# Side-chain swaps in a nanobody against a DUF2087 protein

The starting design is a 125-residue nanobody (VHH) that sits on a bacterial DUF2087 domain-containing protein, mainly through its CDR3 loop. All structures and binding outcomes here are computed, not measured.

Target sequence: MEIPAALRPFLDDERRVIQWPARRKIQLLALAHLAERFDPAREYSEREVNEILQAAHTFDDWALLRRALFDFGFLDRESDGSRYRRRERTRSD

Starting nanobody: DVQLVESGGGLVQPGGSLRLSCAASGRSISTLITGWFRQAPGKEREFVVAIFRDGMTEDAVSLEGRFTISRDNAKNTVYLQINSLRPEDTAVYYCASLDISVELPRLQEDVMDYWGQGTLVTVSS

Structure prediction before any mutation:
Amino acid sequence: MEIPAALRPFLDDERRVIQWPARRKIQLLALAHLAERFDPAREYSEREVNEILQAAHTFDDWALLRRALFDFGFLDRESDGSRYRRRERTRSD
Amino acid sequence: DVQLVESGGGLVQPGGSLRLSCAASGRSISTLITGWFRQAPGKEREFVVAIFRDGMTEDAVSLEGRFTISRDNAKNTVYLQINSLRPEDTAVYYCASLDISVELPRLQEDVMDYWGQGTLVTVSS
């Protein structure tokens, strides 16, 4: 996937997110970029999600990124938080 | 700059059908993610259905498939077909578009770039 121009200032040479963008639209670009690290066919524990996110950004706030991925529908999770899955374009709820 | 103009609203009887149009100008609708939202009296505006750049569609599960979106690129127009109309479908229906280079898993009101003026659909007894 090509990197959107508006997102490039927020990535380092290894394509890690170096700063949480202030603008909502750029936040969505960053989340879409992060979501690519998750296999839609696989389930993840919360620990596995955190480890993937820790390797994908540089500001030590994987909890922020995990919450944002869930809030904007890029990740889905069980009600008890035990399993996460990358959500592809499907009906929500 | 993109402008969206909805049309086709009006008074219909329960069980009827209605087709709304959203005519776009300024850009090709094929380069945008477009959705329909609605706001019933006294309620928050809610998502109805979307069509994505690749032509795939997604609708709100609570609407039971009664709402179908389509796109005619030659006319630069997006349509909303509403079937089996119920009194609770009475609302102002809004067309909205988003210019973003990535696909999103769902649309939310607060991220849309362009909005039409809305068209009123009234379902009476």

Numbering runs sequentially along each chain and follows no antibody scheme. In CDR3, I100, V102, L104 and V111 cover a helical patch of the target made of K25, L28, L29 and A32, while P105 and Q108 meet the target's F72, G73 and F74. The binder's D110 and D113 form salt bridges with target R24 and K25. Target R89, in a loop, touches F52 and pairs with D54, both in CDR2, and also pairs with E103 of CDR3.

Each step makes one or more swaps in the incumbent, the best design so far. Swapped residues always belong to the binder.

## 1. I100W+D110E

In CDR3, I100 rests against target K25, L28 and L29, and D110 pairs with target R24. Should I100W+D110E be a priority to make?

No, predicted binding falls sharply, and the starting design remains the incumbent. The variant cannot be placed on the target with confidence. Tryptophan may be too bulky for the helical patch, or the longer glutamate may misalign the salt bridge; the pair cannot be separated.

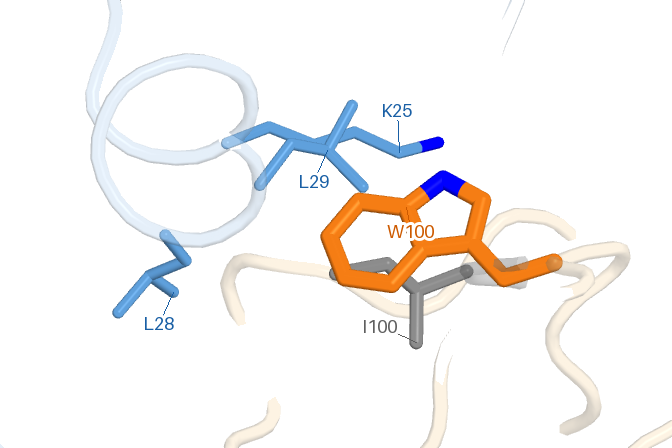
I100W beside target K25, L28 and L29, with the old side chain gray, the new one orange and target residues blue. The close-ups each come from a single predicted structure, whose polar contacts are dashed; a bond that most other predictions lack is treated as absent in the text.

## 2. L98G

L98, in CDR3, only grazes target K25. Does L98G strengthen the binder's hold?

No, modelled binding is much weaker, and no reliable pose emerges. So small a contact hardly explains the loss. Leucine may support the shape of CDR3, which flexible glycine would loosen.

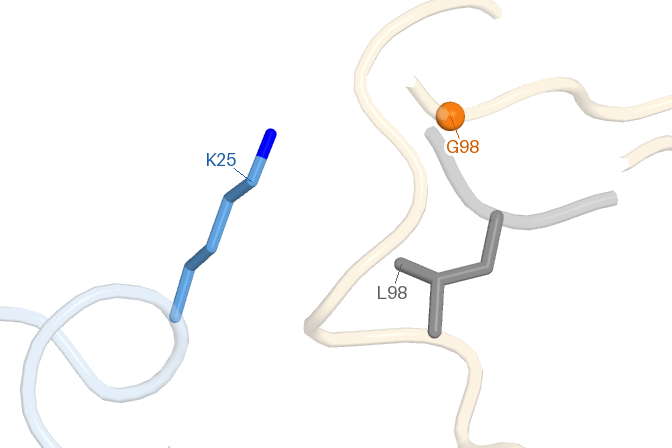
L98G near target K25.

## 3. S101M

S101, in CDR3, brushes target P4 and L29. Would S101M bind more weakly than the incumbent, or more strongly?

More weakly, by the prediction. Methionine does settle against P4, so the contacts give no clear reason. A long side chain may be awkward between I100 and V102, which both lie on the target helix.

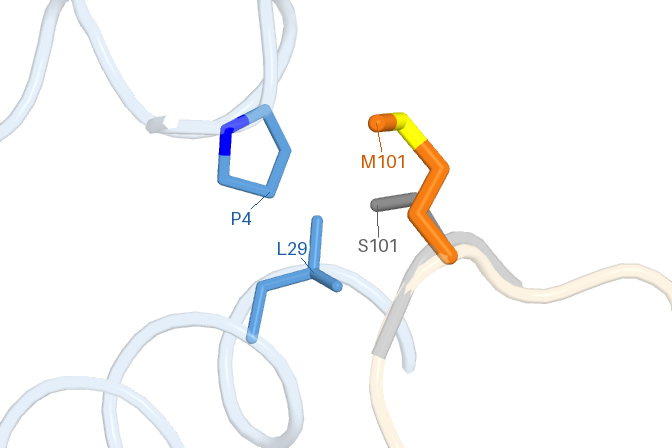
S101M with target P4 and L29.

## 4. E58D

E58, in CDR2, lies at the fringe of target R89 and T90. How does E58D affect the bound state?

Its computed stability is about the same, so E58 stays. The shorter acid hydrogen-bonds to T90, and the binder's P105 gains contact with target R87, but neither brings a net benefit.

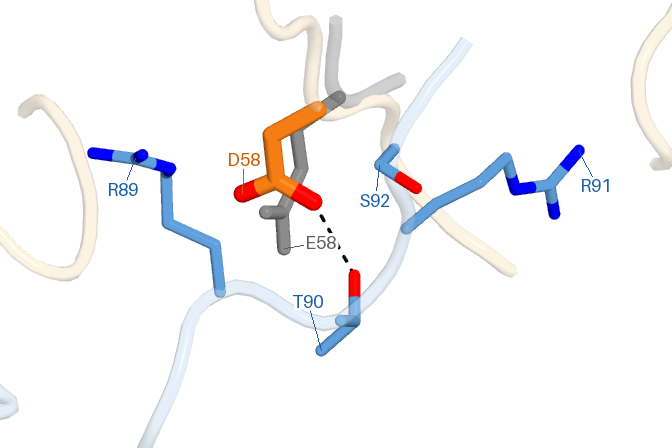
E58D beside target R89, T90, R91 and S92.

## 5. F52W

F52, in CDR2, leans on target R89. Does F52W enhance binding?

No, predicted binding is essentially unaltered, and the swap is dropped. Tryptophan meets the same arginine. Either aromatic ring can lie against its positively charged group, and the larger one finds no further partner.

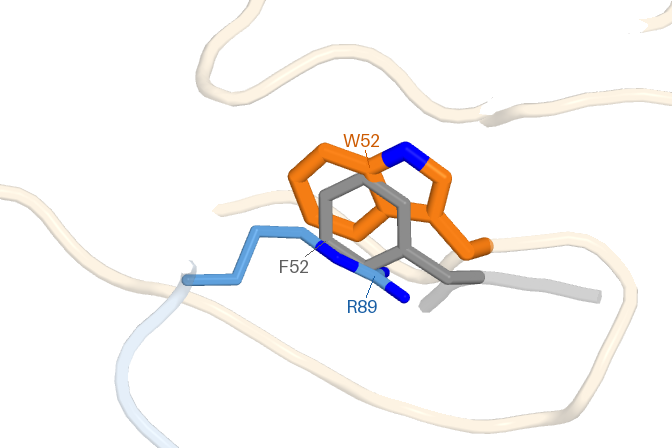
F52W next to target R89.

## 6. P105I

P105, in CDR3, sits against target G73 and F74. Is P105I expected to raise or lower affinity?

It is expected to do neither, so proline stays. Isoleucine keeps the F74 contact while its neighbours rearrange. V102 trades target L29 for F74, L104 leaves target L28, and E103 exchanges its salt bridge to target R89 for a backbone hydrogen bond. E58 gains a salt bridge with target R87. Gains and losses appear to cancel.

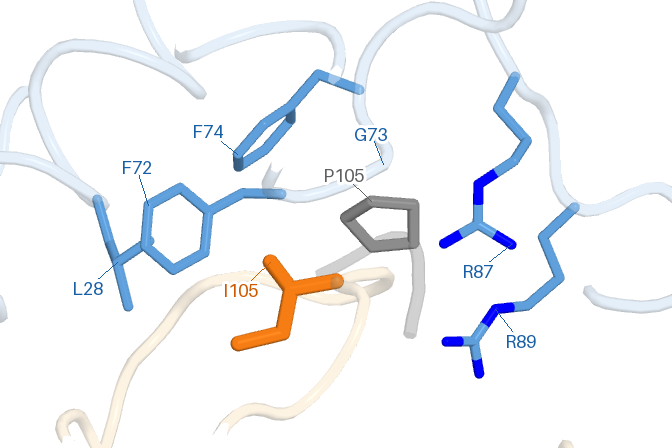
P105I among target L28, F72, G73, F74, R87 and R89.

## 7. I100L

I100 covers target K25, L28 and L29. Does I100L deserve priority?

No, predicted binding falls. Leucine touches the same residues, so the difference probably lies in shape. Isoleucine branches closer to the backbone, which may fit the helix better or steady the loop.

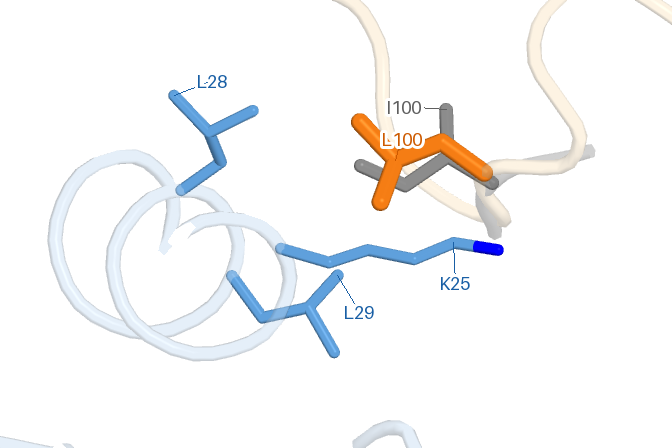
I100L against target K25, L28 and L29.

## 8. D59G+D99N

D59, in CDR2, has no lasting target contact, and D99, in CDR3, makes a backbone hydrogen bond to target K25. Does D59G+D99N tighten the hold?

No, modelled binding stays roughly where it was, and neither swap is kept. G59 just reaches target S92, while N99 preserves the hydrogen bond. A bond made through the backbone plausibly needs no side-chain charge.

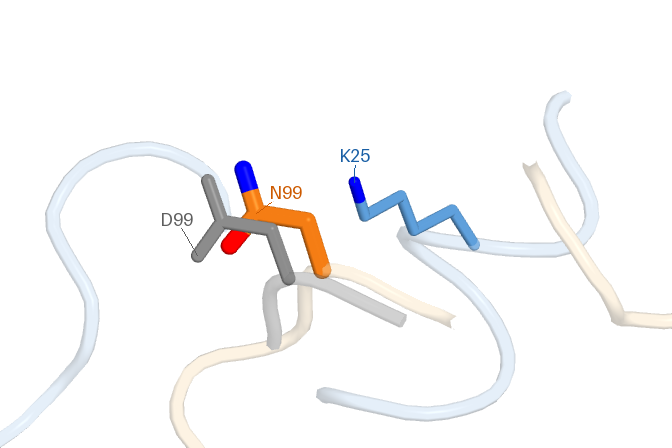
D99N beside target K25.

## 9. R106N

R106, in CDR3, makes only light contact with target F72 and G73. Would R106N bind more weakly or more strongly?

More weakly, the prediction suggests. Asparagine skims the same residues, so the contacts leave this unexplained. Arginine's reach or positive charge may matter in ways this pose does not show.

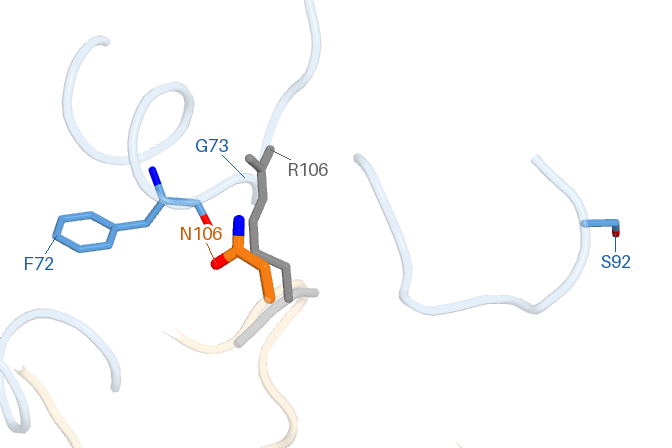
R106N with target F72, G73 and S92.

## 10. E58M

E58 is at the edge of target R89 and T90. What does E58M do to the bound state?

It is predicted to leave it much as it is, and the incumbent stands. Methionine lies along R89, perhaps making up for the lost charge. With step 4, this suggests a tolerant position.

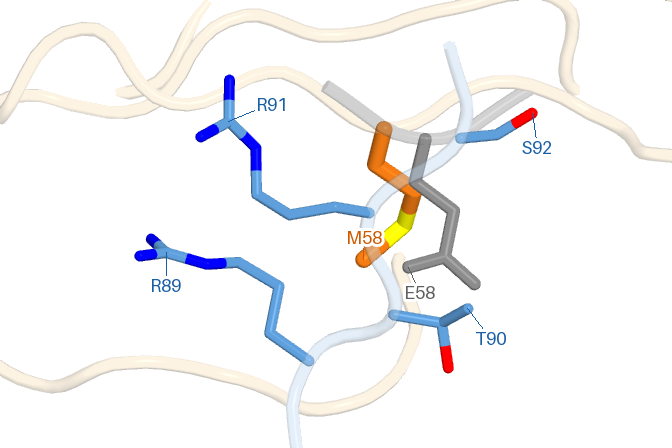
E58M beside target R89, T90, R91 and S92.

## 11. E58L+D113K

E58 lightly touches target R89 and T90, while D113, in CDR3, forms a salt bridge with target K25. Does E58L+D113K enhance binding?

No, it greatly reduces predicted binding and leaves no trustworthy pose. D113K is the likelier cause, since it puts a positive charge where an acid paired with lysine, and position 58 has tolerated other swaps. Neither change is tested alone, however.

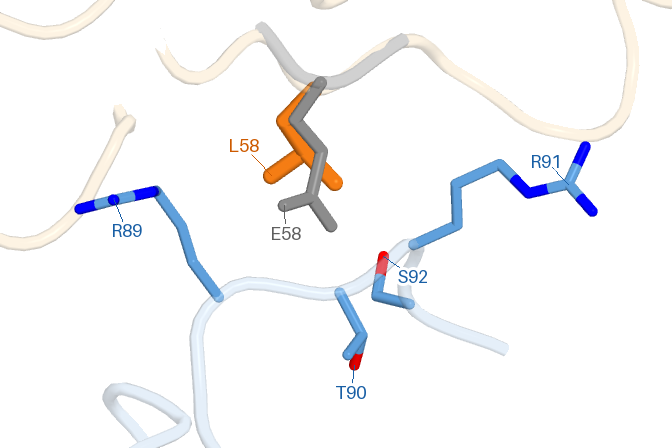
E58L near target R89, T90, R91 and S92, with the variant laid onto the earlier design's pose.

## 12. P105F

P105 touches target G73 and F74. Is P105F expected to enhance or reduce affinity?

It is expected to enhance it, and this variant becomes the incumbent. Phenylalanine keeps both contacts and extends to target R87, E88 and R89. Elsewhere, E58 pairs with target R87, L98 closes on target K25, and R106 hydrogen-bonds to the backbone of target F70. The flat ring seems to span the space between the target's loops in a way that isoleucine does not.

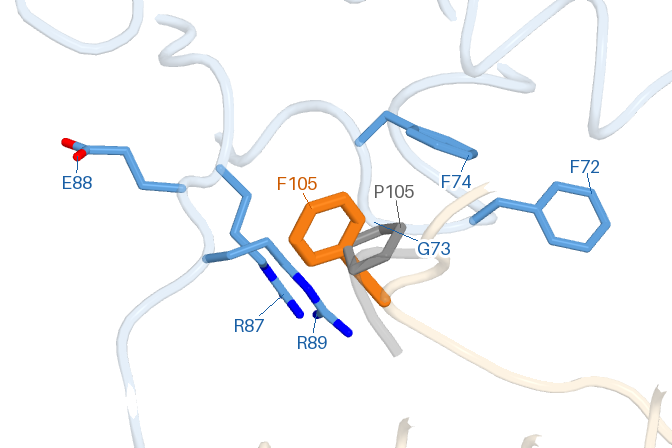
P105F among target F72, G73, F74, R87, E88 and R89.

## 13. D54S+G55P

In CDR2, D54 forms a salt bridge with target R89, and G55 has no regular partner. Should D54S+G55P be prioritized?

There is no particular reason to: predicted binding is about level, and the P105F design stays. S54 lies against R89 and makes a backbone hydrogen bond to it, while P55 grazes target R89 and T90. These contacts may offset the lost salt bridge.

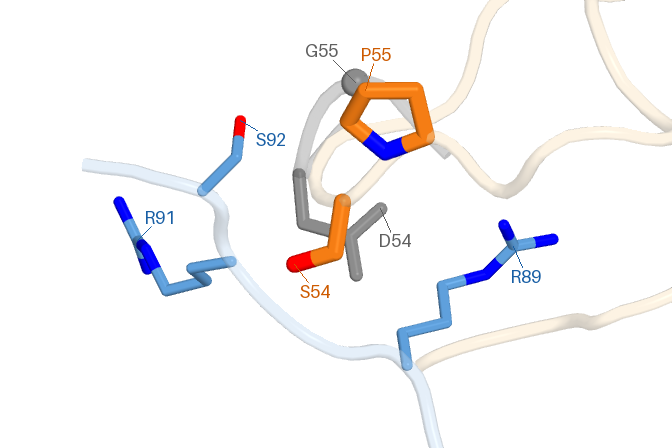
D54S and G55P near target R89, R91 and S92.

## 14. T57Q

T57, in CDR2, makes no consistent contact with the target. Does T57Q strengthen binding?

No, computed binding hardly moves, and threonine stays. Glutamine finds no partner either, although the binder's D54 fits more closely against target R89. The position seems too remote to matter much.

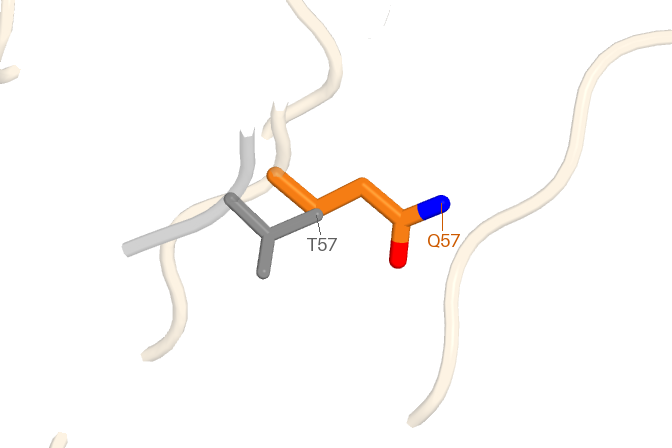
T57Q, with no target residue close enough to be drawn.

## 15. D99N+F105W

D99 has its backbone hydrogen bond to target K25, and F105 contacts target G73, F74, R87, E88 and R89. Would D99N+F105W bind more weakly or more strongly?

More weakly, as modelled. N99 keeps its bond, tryptophan keeps all but the E88 contact, and R106 gains a salt bridge with target D76. Since D99N was tolerated in step 8, an oversized ring at 105 is the likelier problem, though that swap is not isolated.

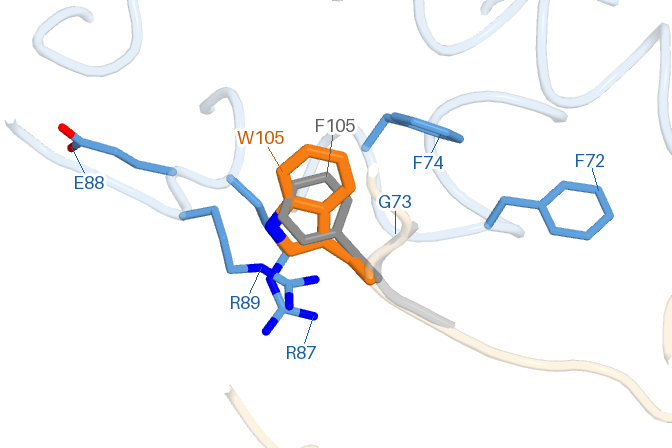
F105W among target F72, G73, F74, R87, E88 and R89.

## 16. G55E+L104W

G55 has no steady partner. In the incumbent, L104 of CDR3 touches target L28 and F74 and makes a backbone hydrogen bond to target R89. How does G55E+L104W affect the bound state?

It is predicted to stabilise it, and both swaps join P105F in the new incumbent. W104 lies against target R87 and R89, where its broad ring suits the arginines. F105 shifts from target G73 and R87 to L28, V102 gains target F74, and R106 pairs with target D76, while F52 loses target R89.

The contacts point to the tryptophan, as E55 touches nothing consistently. Still, the added negative charge could help near this basic surface, so credit belongs to the pair.

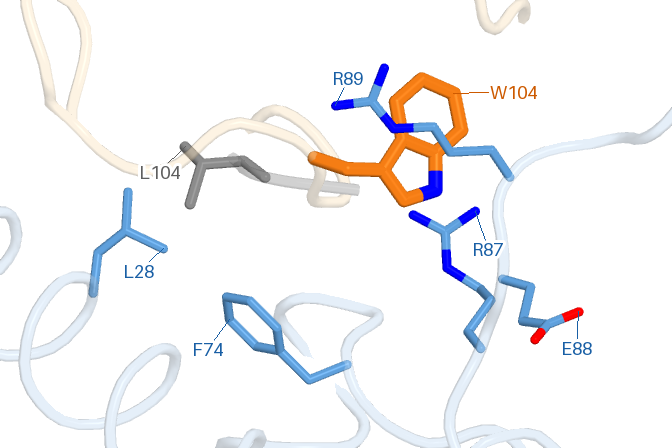
L104W with target L28, F74, R87, E88 and R89.

## 17. D54W+W104Q

D54 pairs with target R89, and W104 rests on target R87 and R89. Does D54W+W104Q enhance binding?

No, it reduces predicted binding, and the incumbent stands. W54 makes no lasting contact, and Q104 only brushes target F74 and R89. The target's R89 loses both an acidic and an aromatic partner, and either loss could contribute.

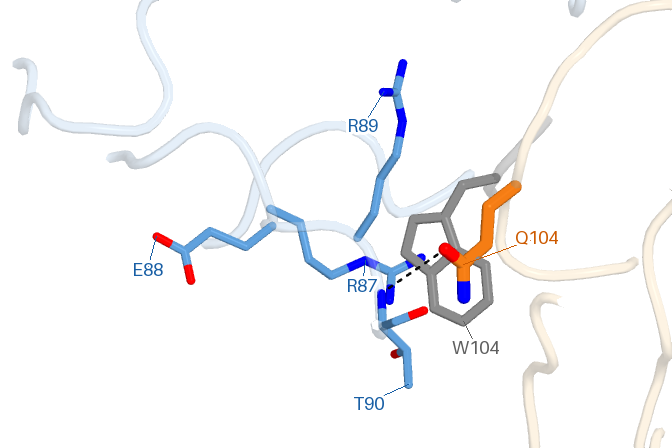
W104Q near target R87, E88, R89 and T90.

## 18. W104N+F105L

W104 lies against target R87 and R89, and F105 against target L28 and F74. Is W104N+F105L expected to raise or lower affinity?

It is expected to lower it substantially. N104 hydrogen-bonds to R87, including its backbone, and L105 keeps L28 and F74. F52 and V111 regain target R89 and L28 respectively, but L98 leaves target K25, R106 loses a hydrogen bond to target D71, and D110 sits less closely against target R24. The smaller side chains apparently cannot replace the two rings together.

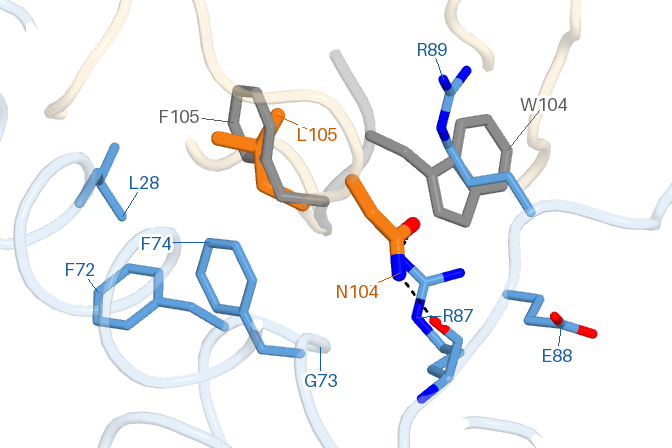
W104N and F105L among target L28, F72, G73, F74, R87, E88 and R89.

## What this target wants

The best design is that of step 16, carrying G55E+L104W+P105F. It is predicted to bind far better than the start, with moderate confidence in the modelled interface.

Final nanobody: DVQLVESGGGLVQPGGSLRLSCAASGRSISTLITGWFRQAPGKEREFVVAIFRDEMTEDAVSLEGRFTISRDNAKNTVYLQINSLRPEDTAVYYCASLDISVEWFRLQEDVMDYWGQGTLVTVSS

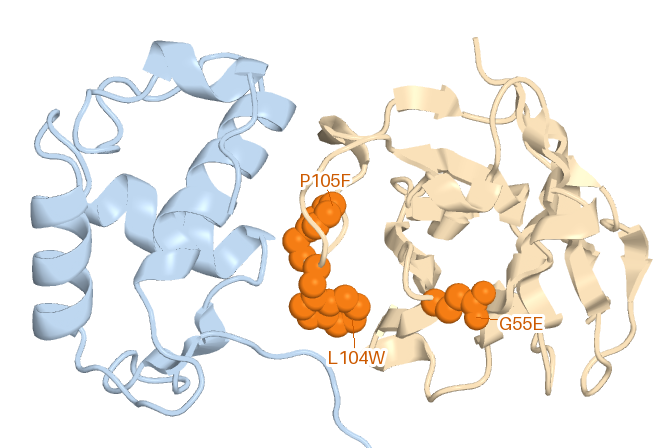
The final complex, with the target pale blue, the binder pale orange and side chains that differ from the start as orange spheres.

The predictions favor a CDR3 with a hydrophobic core: isoleucine at 100 against target K25, L28 and L29, V102 alongside, phenylalanine at 105 against target L28 and F74, and tryptophan at 104, adopted with E55, against target R87 and R89. They also favor keeping L98, S101 and R106, which in the final model reaches target D76 and the backbone from F70 to F72.

Acids surround this core and meet the target's positive charges: D110 with R24, D113 with K25, E58 with R87, and D54 and E103 with R89. CDR2 looks more forgiving, with little predicted change from the single swaps at 52, 57 and 58.

The predictions disfavor glycine at 98, leucine at 100, methionine at 101 and asparagine at 106. On the less direct evidence of paired swaps, they also argue against tryptophan at 100 or 105, smaller polar residues at 104, and a positive charge at 113.